# Mutating a minibinder against ribosomal protein bS6

The target was small ribosomal subunit protein bS6, from the Terrabacteria group.

Target sequence: MTKYEILYIIRPNIEEEAKKALVERFDSILTDNGAANLESKDWETRKLAYEIQDFREGIYHIVTLEAATDSEALSEFDRLAKINGDILRHMITKVEA

Starting minibinder: SEERYELAFRMIETVKELVRSGSASKEELLEHFEIVANLAEELGGRLDEEFKRAFREAMELIERYQ

The predicted pose of the binder on its target:
Amino acid sequence: MTKYEILYIIRPNIEEEAKKALVERFDSILTDNGAANLESKDWETRKLAYEIQDFREGIYHIVTLEAATDSEALSEFDRLAKINGDILRHMITKVEA
Amino acid sequence: SEERYELAFRMIETVKELVRSGSASKEELLEHFEIVANLAEELGGRLDEEFKRAFREAMELIERYQ
Repeated sequence: MTKYEILYIIRPNIEEEAKKALVERFDSILTDNGAANLESKDWETRKLAYEIQDFREGIYHIVTLEAATDSEALSEFDRLAKINGDILRHMITKVEA
Repeated sequence: SEERYELAFRMIETVKELVRSGSASKEELLEHFEIVANLAEELGGRLDEEFKRAFREAMELIERYQ
């Protein structure tokens, strides 16, 4: 099991209930596909020094988890995040033990 | 802020690994680096020389990537 960190940036004009549902959905994608020890938290809405998709702000969300290196959790997250119109950017990083 | 530094540094190293392995498109690498660049601007004067060197290395690798 390896520790991973995922940062994703949500469009700033999302409605609060829609943002909550988005975060819950993506947390479930991870846990339903084998992620363990999931911790999920918002950072604040941030000004972007460099515009993303014509937004000058974004909501940063951080998830930490443990999964096998070949886990479907990471690949499924990546696939679904790429097609979700409310997620502007995401990046999965491996955390060294 | 230390949490943000550590994450940004790991992101830089991840970009370098993706370039070396050839496993990502240039568009994906630029999108990842866009996240890194925004985090680096937020950290501002808290960036040490090690971070700045790693950041420049990743940028150069992306620029030369086919």

All structures and binding outcomes here were predicted by computer, not measured.

## Trial 1: T14L

Our calculations indicated that T14L strongly disfavored complex formation. In the starting design, which served as the first template, T14 of the binder's first helix packed against target M91. With leucine there, the model could not place the binder reliably. A hydrophobic partner for methionine seems reasonable, but there may have been too little room for the longer side chain.

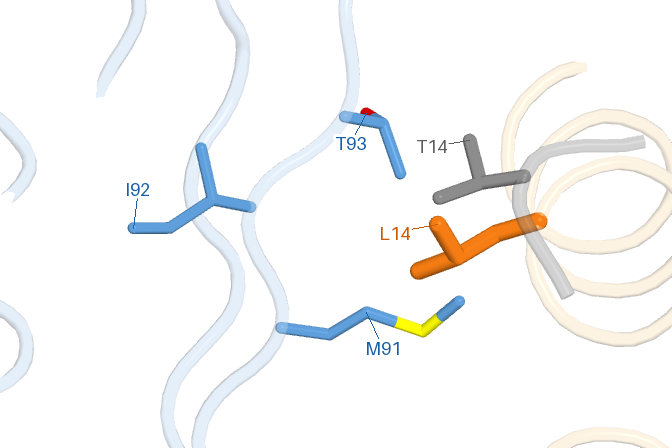
Binder T14L with target M91, I92 and T93, showing the old side chain in gray, the new one in orange and target residues in blue. The close-ups each come from a single predicted structure, whose polar contacts are dashed; the description keeps to bonds found in a majority of the models.

## Trial 2: H32L

The H32L variant was dropped, as its predicted binding was much weaker. H32, in the binder's second helix, lay against target M91, and leucine kept that contact. The contacts therefore did not explain the loss, though histidine's flat shape or polar nitrogens may have mattered.

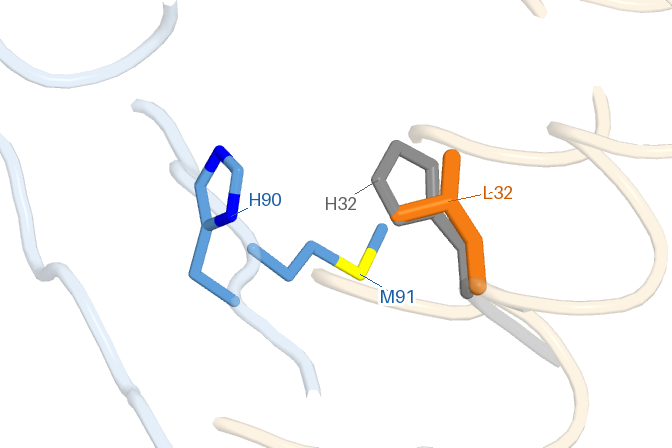
Binder H32L with target H90 and M91.

## Trial 3: A37R

With A37R, the binder was expected to engage the target better. Both alanine and arginine at this second-helix position touched Y50, in a target loop. Arginine's long chain and flat guanidinium group can cover more of an aromatic ring than a methyl group can, which may explain the gain. This variant became the template.

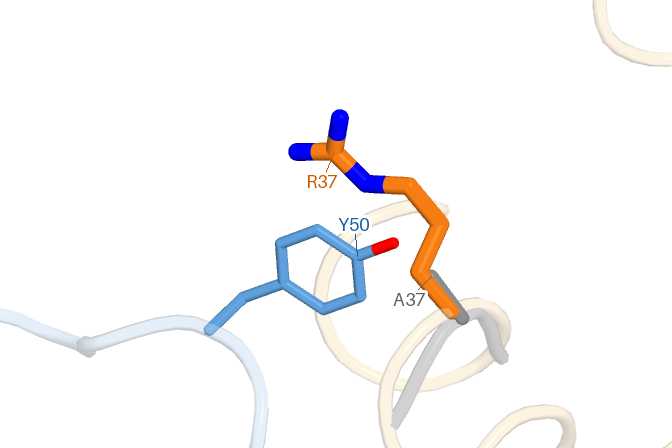
Binder A37R with target Y50.

## Trial 4: L7K

The calculations indicated that L7K favored complex formation. The binder's leucine, in the first helix, had packed against target strand residues E5, L7 and W43. Lysine kept E5 and W43, exchanged target L7 for I62, and formed a salt bridge with E5. It plausibly suited this mixed surface by offering both a hydrocarbon stem and a positive tip.

Elsewhere, binder E3 gained a hydrogen bond to target W43 but lost its salt bridge with target K41. Binder R10 gained packing and a hydrogen bond with target T93, while binder M11 and L39 lost touch with target T93 and Y60, respectively. L7K joined A37R in the template.

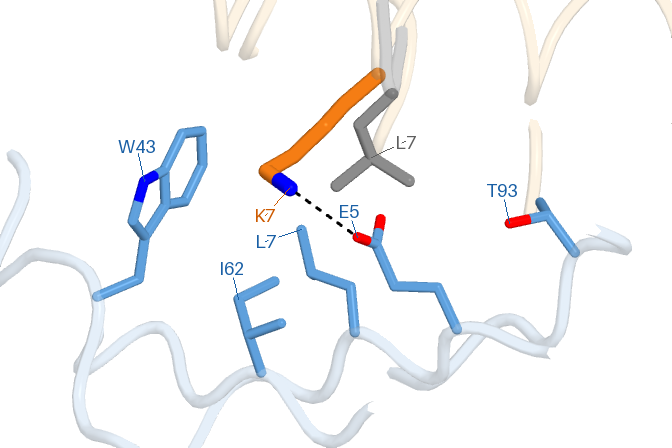
Binder L7K with target E5, L7, W43, I62 and T93.

## Trial 5: M11Q

The M11Q variant, predicted to bind far worse, was discarded. In the first helix, M11 had rested on target L7 and M91, and the variant had no dependable docked position. Glutamine is about as long as methionine, so the likely problem was placing a polar amide on a hydrophobic patch.

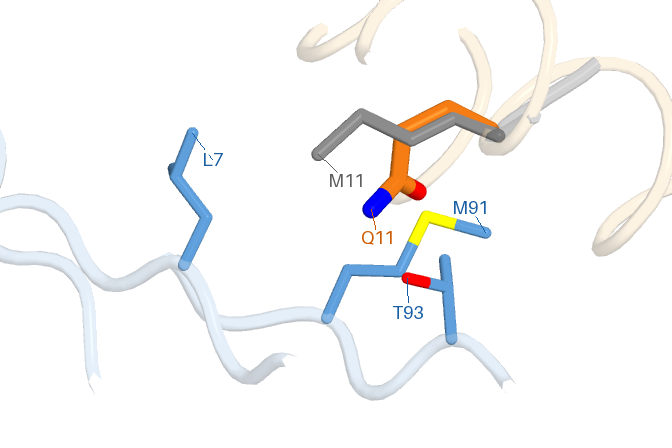
Binder M11Q, laid onto the template's pose, with target L7, M91 and T93.

## Trial 6: E31Q

If the binder took on E31Q, its predicted engagement was preserved. E31, in the second helix, packed against target R89 without forming a salt bridge, and glutamine did the same. The negative charge apparently contributed little. With no gain, the template kept E31.

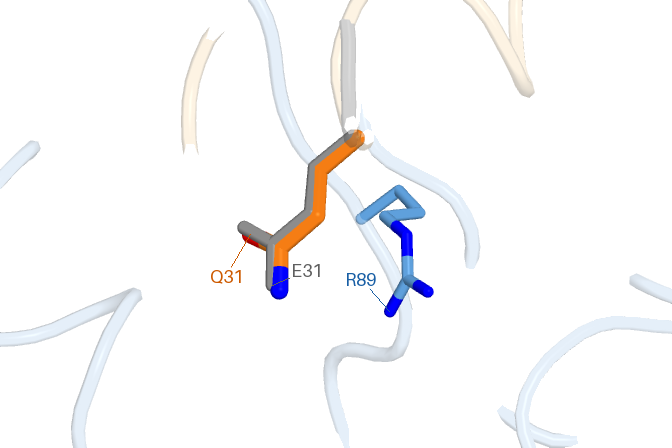
Binder E31Q with target R89.

## Trial 7: E41D

Our calculations found E41D roughly neutral toward complex formation. This second-helix glutamate touched target loop residue A49, as did the shorter aspartate. The contact seemed not to need the extra methylene, and the template was unchanged.

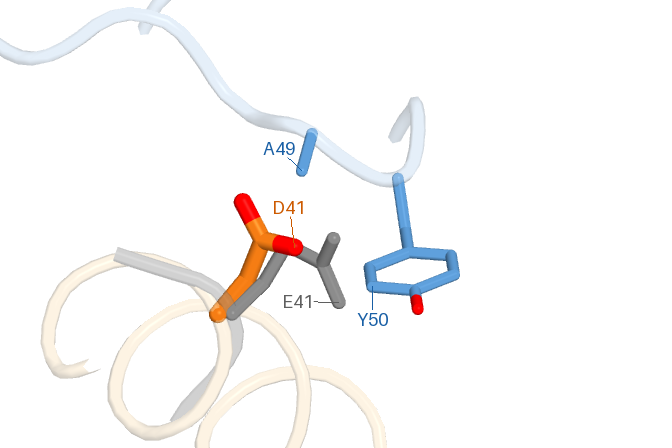
Binder E41D with target A49 and Y50.

## Trial 8: L39I

The L39I variant was set aside for a large loss in predicted binding. In this template, L39 of the second helix packed against target W43. With isoleucine, no convincing complex emerged. The two residues are isomers, but isoleucine branches nearer the backbone, which could have disturbed the fit against tryptophan or the binder's own helix packing.

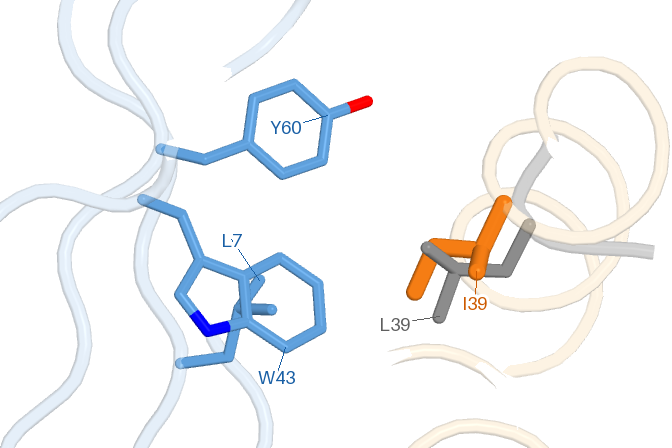
Binder L39I with target L7, W43 and Y60.

## Trial 9: E31L

On taking E31L, the binder was expected to engage the target much less well. Glutamate had lain against target R89, whereas leucine found no stable partner and the binder shifted. A like-charge approach between binder E42 and target E44 disappeared, evidently without compensating. Since glutamine had been tolerated, this position seemed to need polarity more than charge.

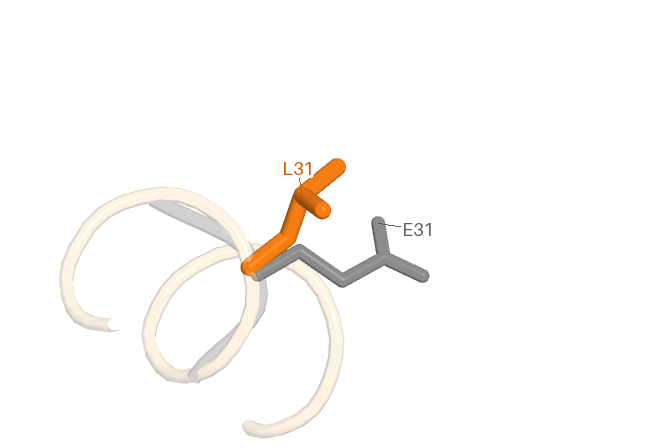
Binder E31L, with the old binder laid onto the new pose and no target residue near enough to draw.

## Trial 10: R4M

The calculations indicated that R4M promoted complex formation. R4, early in the first helix, had packed against target W43 and formed a salt bridge with target E44, but it also sat near the positive target R46. Methionine kept only the W43 contact, and binder E42 no longer approached target E44. Relief of charge repulsion, together with a good nonpolar partner for tryptophan, may have outweighed the lost salt bridge. R4M was carried into the template.

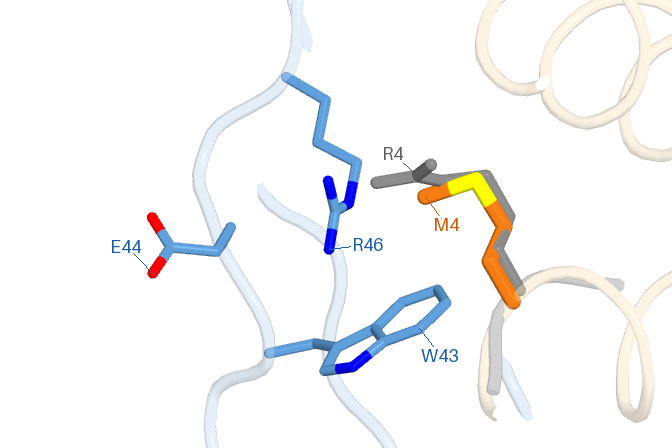
Binder R4M with target W43, E44 and R46.

## Trial 11: K7Y

The K7Y variant bound worse in the model and was not kept. Tyrosine touched the same target residues as lysine, E5, W43 and I62, but could not form the salt bridge with E5. Binder R10 also lost its hold on target T93, and binder E28 its packing on target K82. New packing of binder L39 on target Y60 and binder E42 on target R46 did not make up the difference. Lysine had now outperformed both leucine and tyrosine, suggesting that its charge mattered.

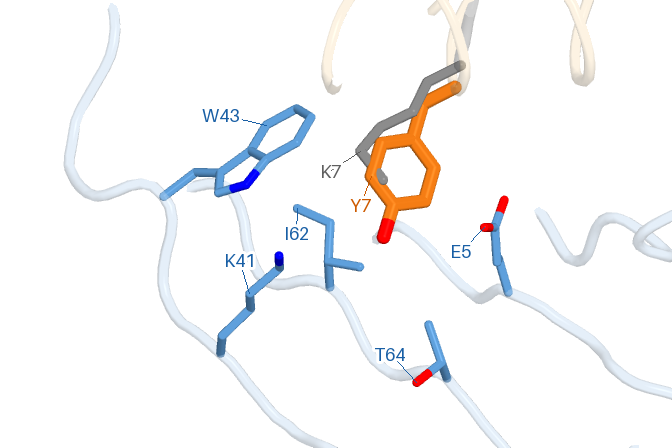
Binder K7Y with target E5, K41, W43, I62 and T64.

## Trial 12: N38D

With N38D, predicted engagement was severely impaired. N38, in the second helix, had packed against target L48 and Y50 and hydrogen-bonded to the backbone of A49 and Y50. Aspartate retained only the L48 contact, and binder I35 traded target H90 for target L7. Although nearly identical in shape, aspartate lacks asparagine's hydrogen-bond donor and carries a charge, both plausible handicaps against this loop.

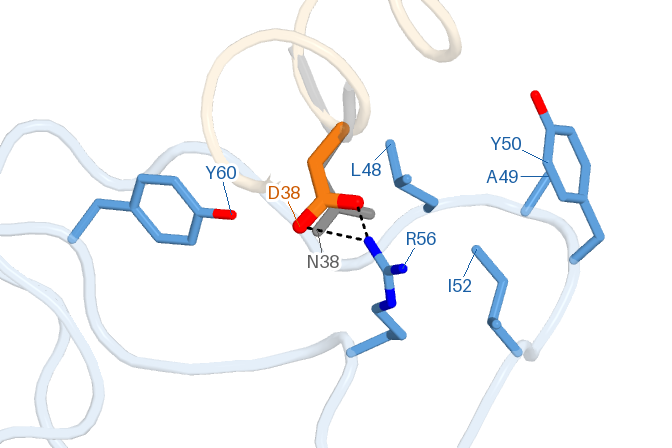
Binder N38D with target L48, A49, Y50, I52, R56 and Y60.

## Trial 13: N38R

Our calculations showed N38R strongly disfavoring complex formation. Arginine gave up all of asparagine's contacts with the loop, forming a salt bridge with target E57 but also approaching the positive target R89. The binder shifted, losing the hydrogen bonds from its R10 to target T93 and from its H32 to the backbone of target H90, as well as E28's packing on target K82. Both replacements suggested that this site needed a compact, neutral amide.

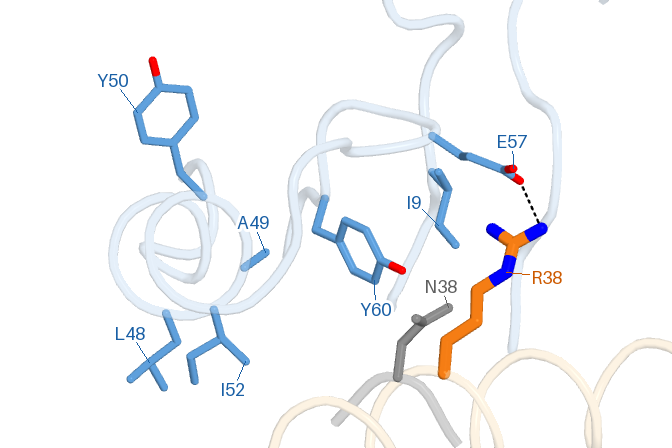
Binder N38R with target I9, L48, A49, Y50, I52, E57 and Y60.

## Trial 14: E42A

The E42A variant brought no clear gain or loss in predicted binding. The second-helix glutamate had formed a salt bridge with target R46, which alanine only grazed, while binder M4 gained packing on R46. Either the salt bridge was worth little or the new contact offset its loss. The template retained E42.

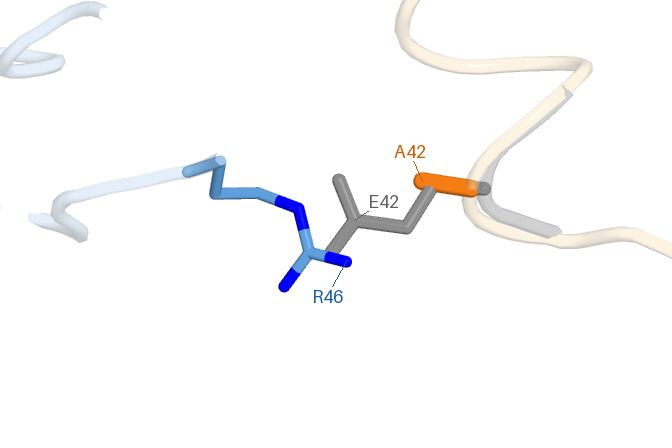
Binder E42A with target R46.

## Trial 15: R10L

If the binder took on R10L, its expected engagement fell sharply. From the first helix, R10 had formed a salt bridge with target E5, hydrogen-bonded to T93, and packed against T93 and V95. The leucine variant could not be docked with confidence, probably because a shorter, nonpolar side chain could replace neither polar interaction. R10 stayed.

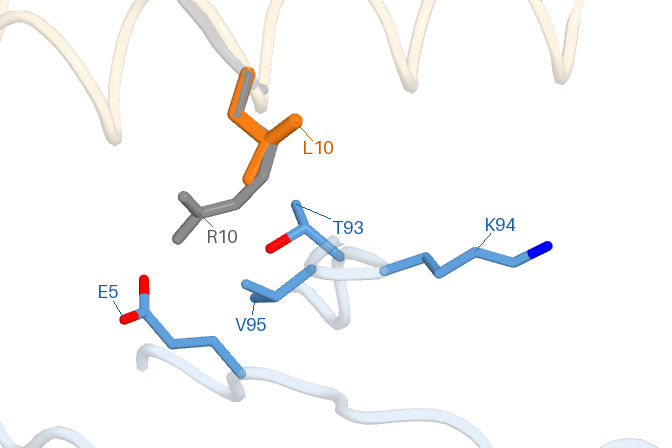
Binder R10L, laid onto the template's pose, with target E5, T93, K94 and V95.

## Trial 16: H32W

The calculations indicated that H32W greatly hindered complex formation. In this template, binder H32 hydrogen-bonded to the backbone of target H90 and packed against M91. Tryptophan left the binder without a reliable placement. Taken with H32L, this suggested a need for a small polar ring, since leucine cannot form the hydrogen bond and tryptophan was probably too bulky.

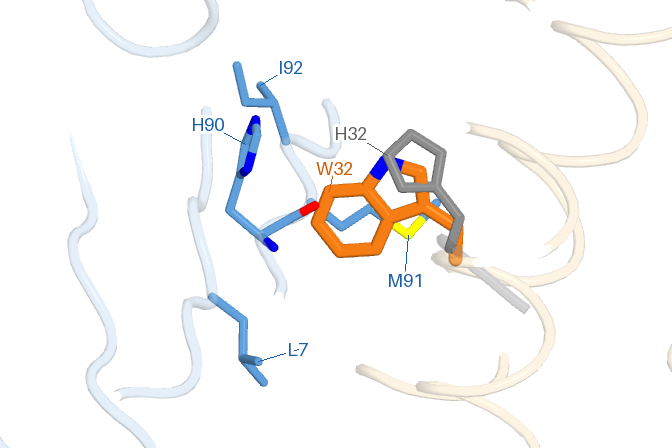
Binder H32W, laid onto the template's pose, with target L7, H90, M91 and I92.

## Trial 17: E31H

The E31H variant was predicted to bind about as well as the template and was not adopted. Histidine packed against target R89, as glutamate and glutamine had. Three polar residues had served here while leucine had not, supporting a preference for polarity.

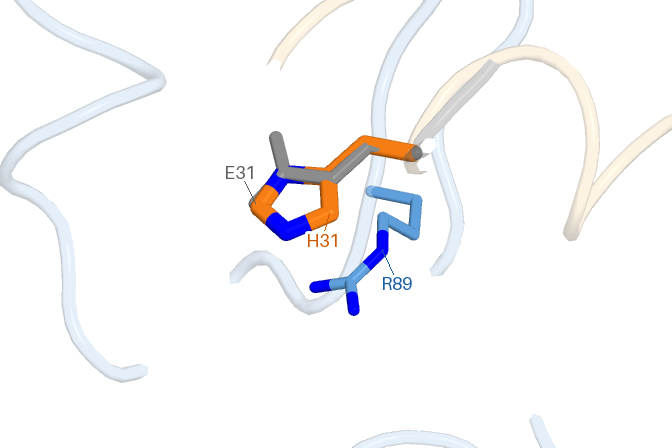
Binder E31H with target R89.

## What this target wants from a binder

The best design was the template from trial 10, carrying R4M, L7K and A37R. Its modelled interface was confident, and its predicted binding was far better than that of the starting design.

Final minibinder: SEEMYEKAFRMIETVKELVRSGSASKEELLEHFEIVRNLAEELGGRLDEEFKRAFREAMELIERYQ

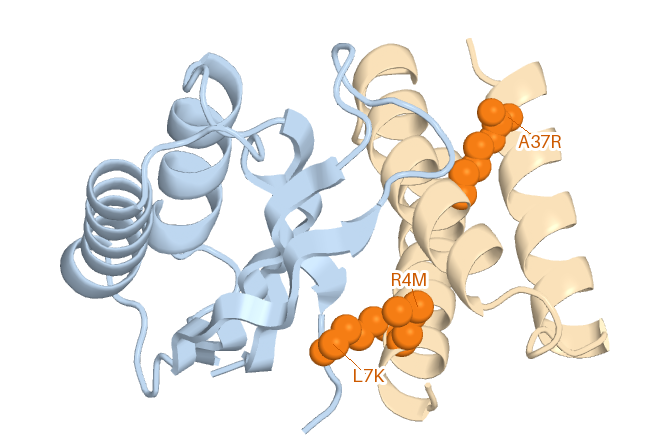
The final complex, with the target in pale blue, the binder in pale orange and the side chains changed from the start as orange spheres.

On the binder's first helix, the predictions favored long, positive side chains at positions 7 and 10, both pairing with target E5. They favored nonpolar methionines at 4, against target W43, and at 11, against target L7 and M91, with the small T14 also beside M91.

On the second helix, they favored H32 and N38, compact polar residues that hydrogen-bonded to the target's backbone, along with arginine at 37 against target Y50 and leucine at 39. Position 31 accepted several polar residues, and binder E41 and E42 each tolerated a shorter side chain.

The predictions argued against added bulk at binder positions 14 and 32, leucine at 10, 31 or 32, an uncharged residue at 7, a polar amide at 11, a charge at 38, and branching close to the backbone at 39.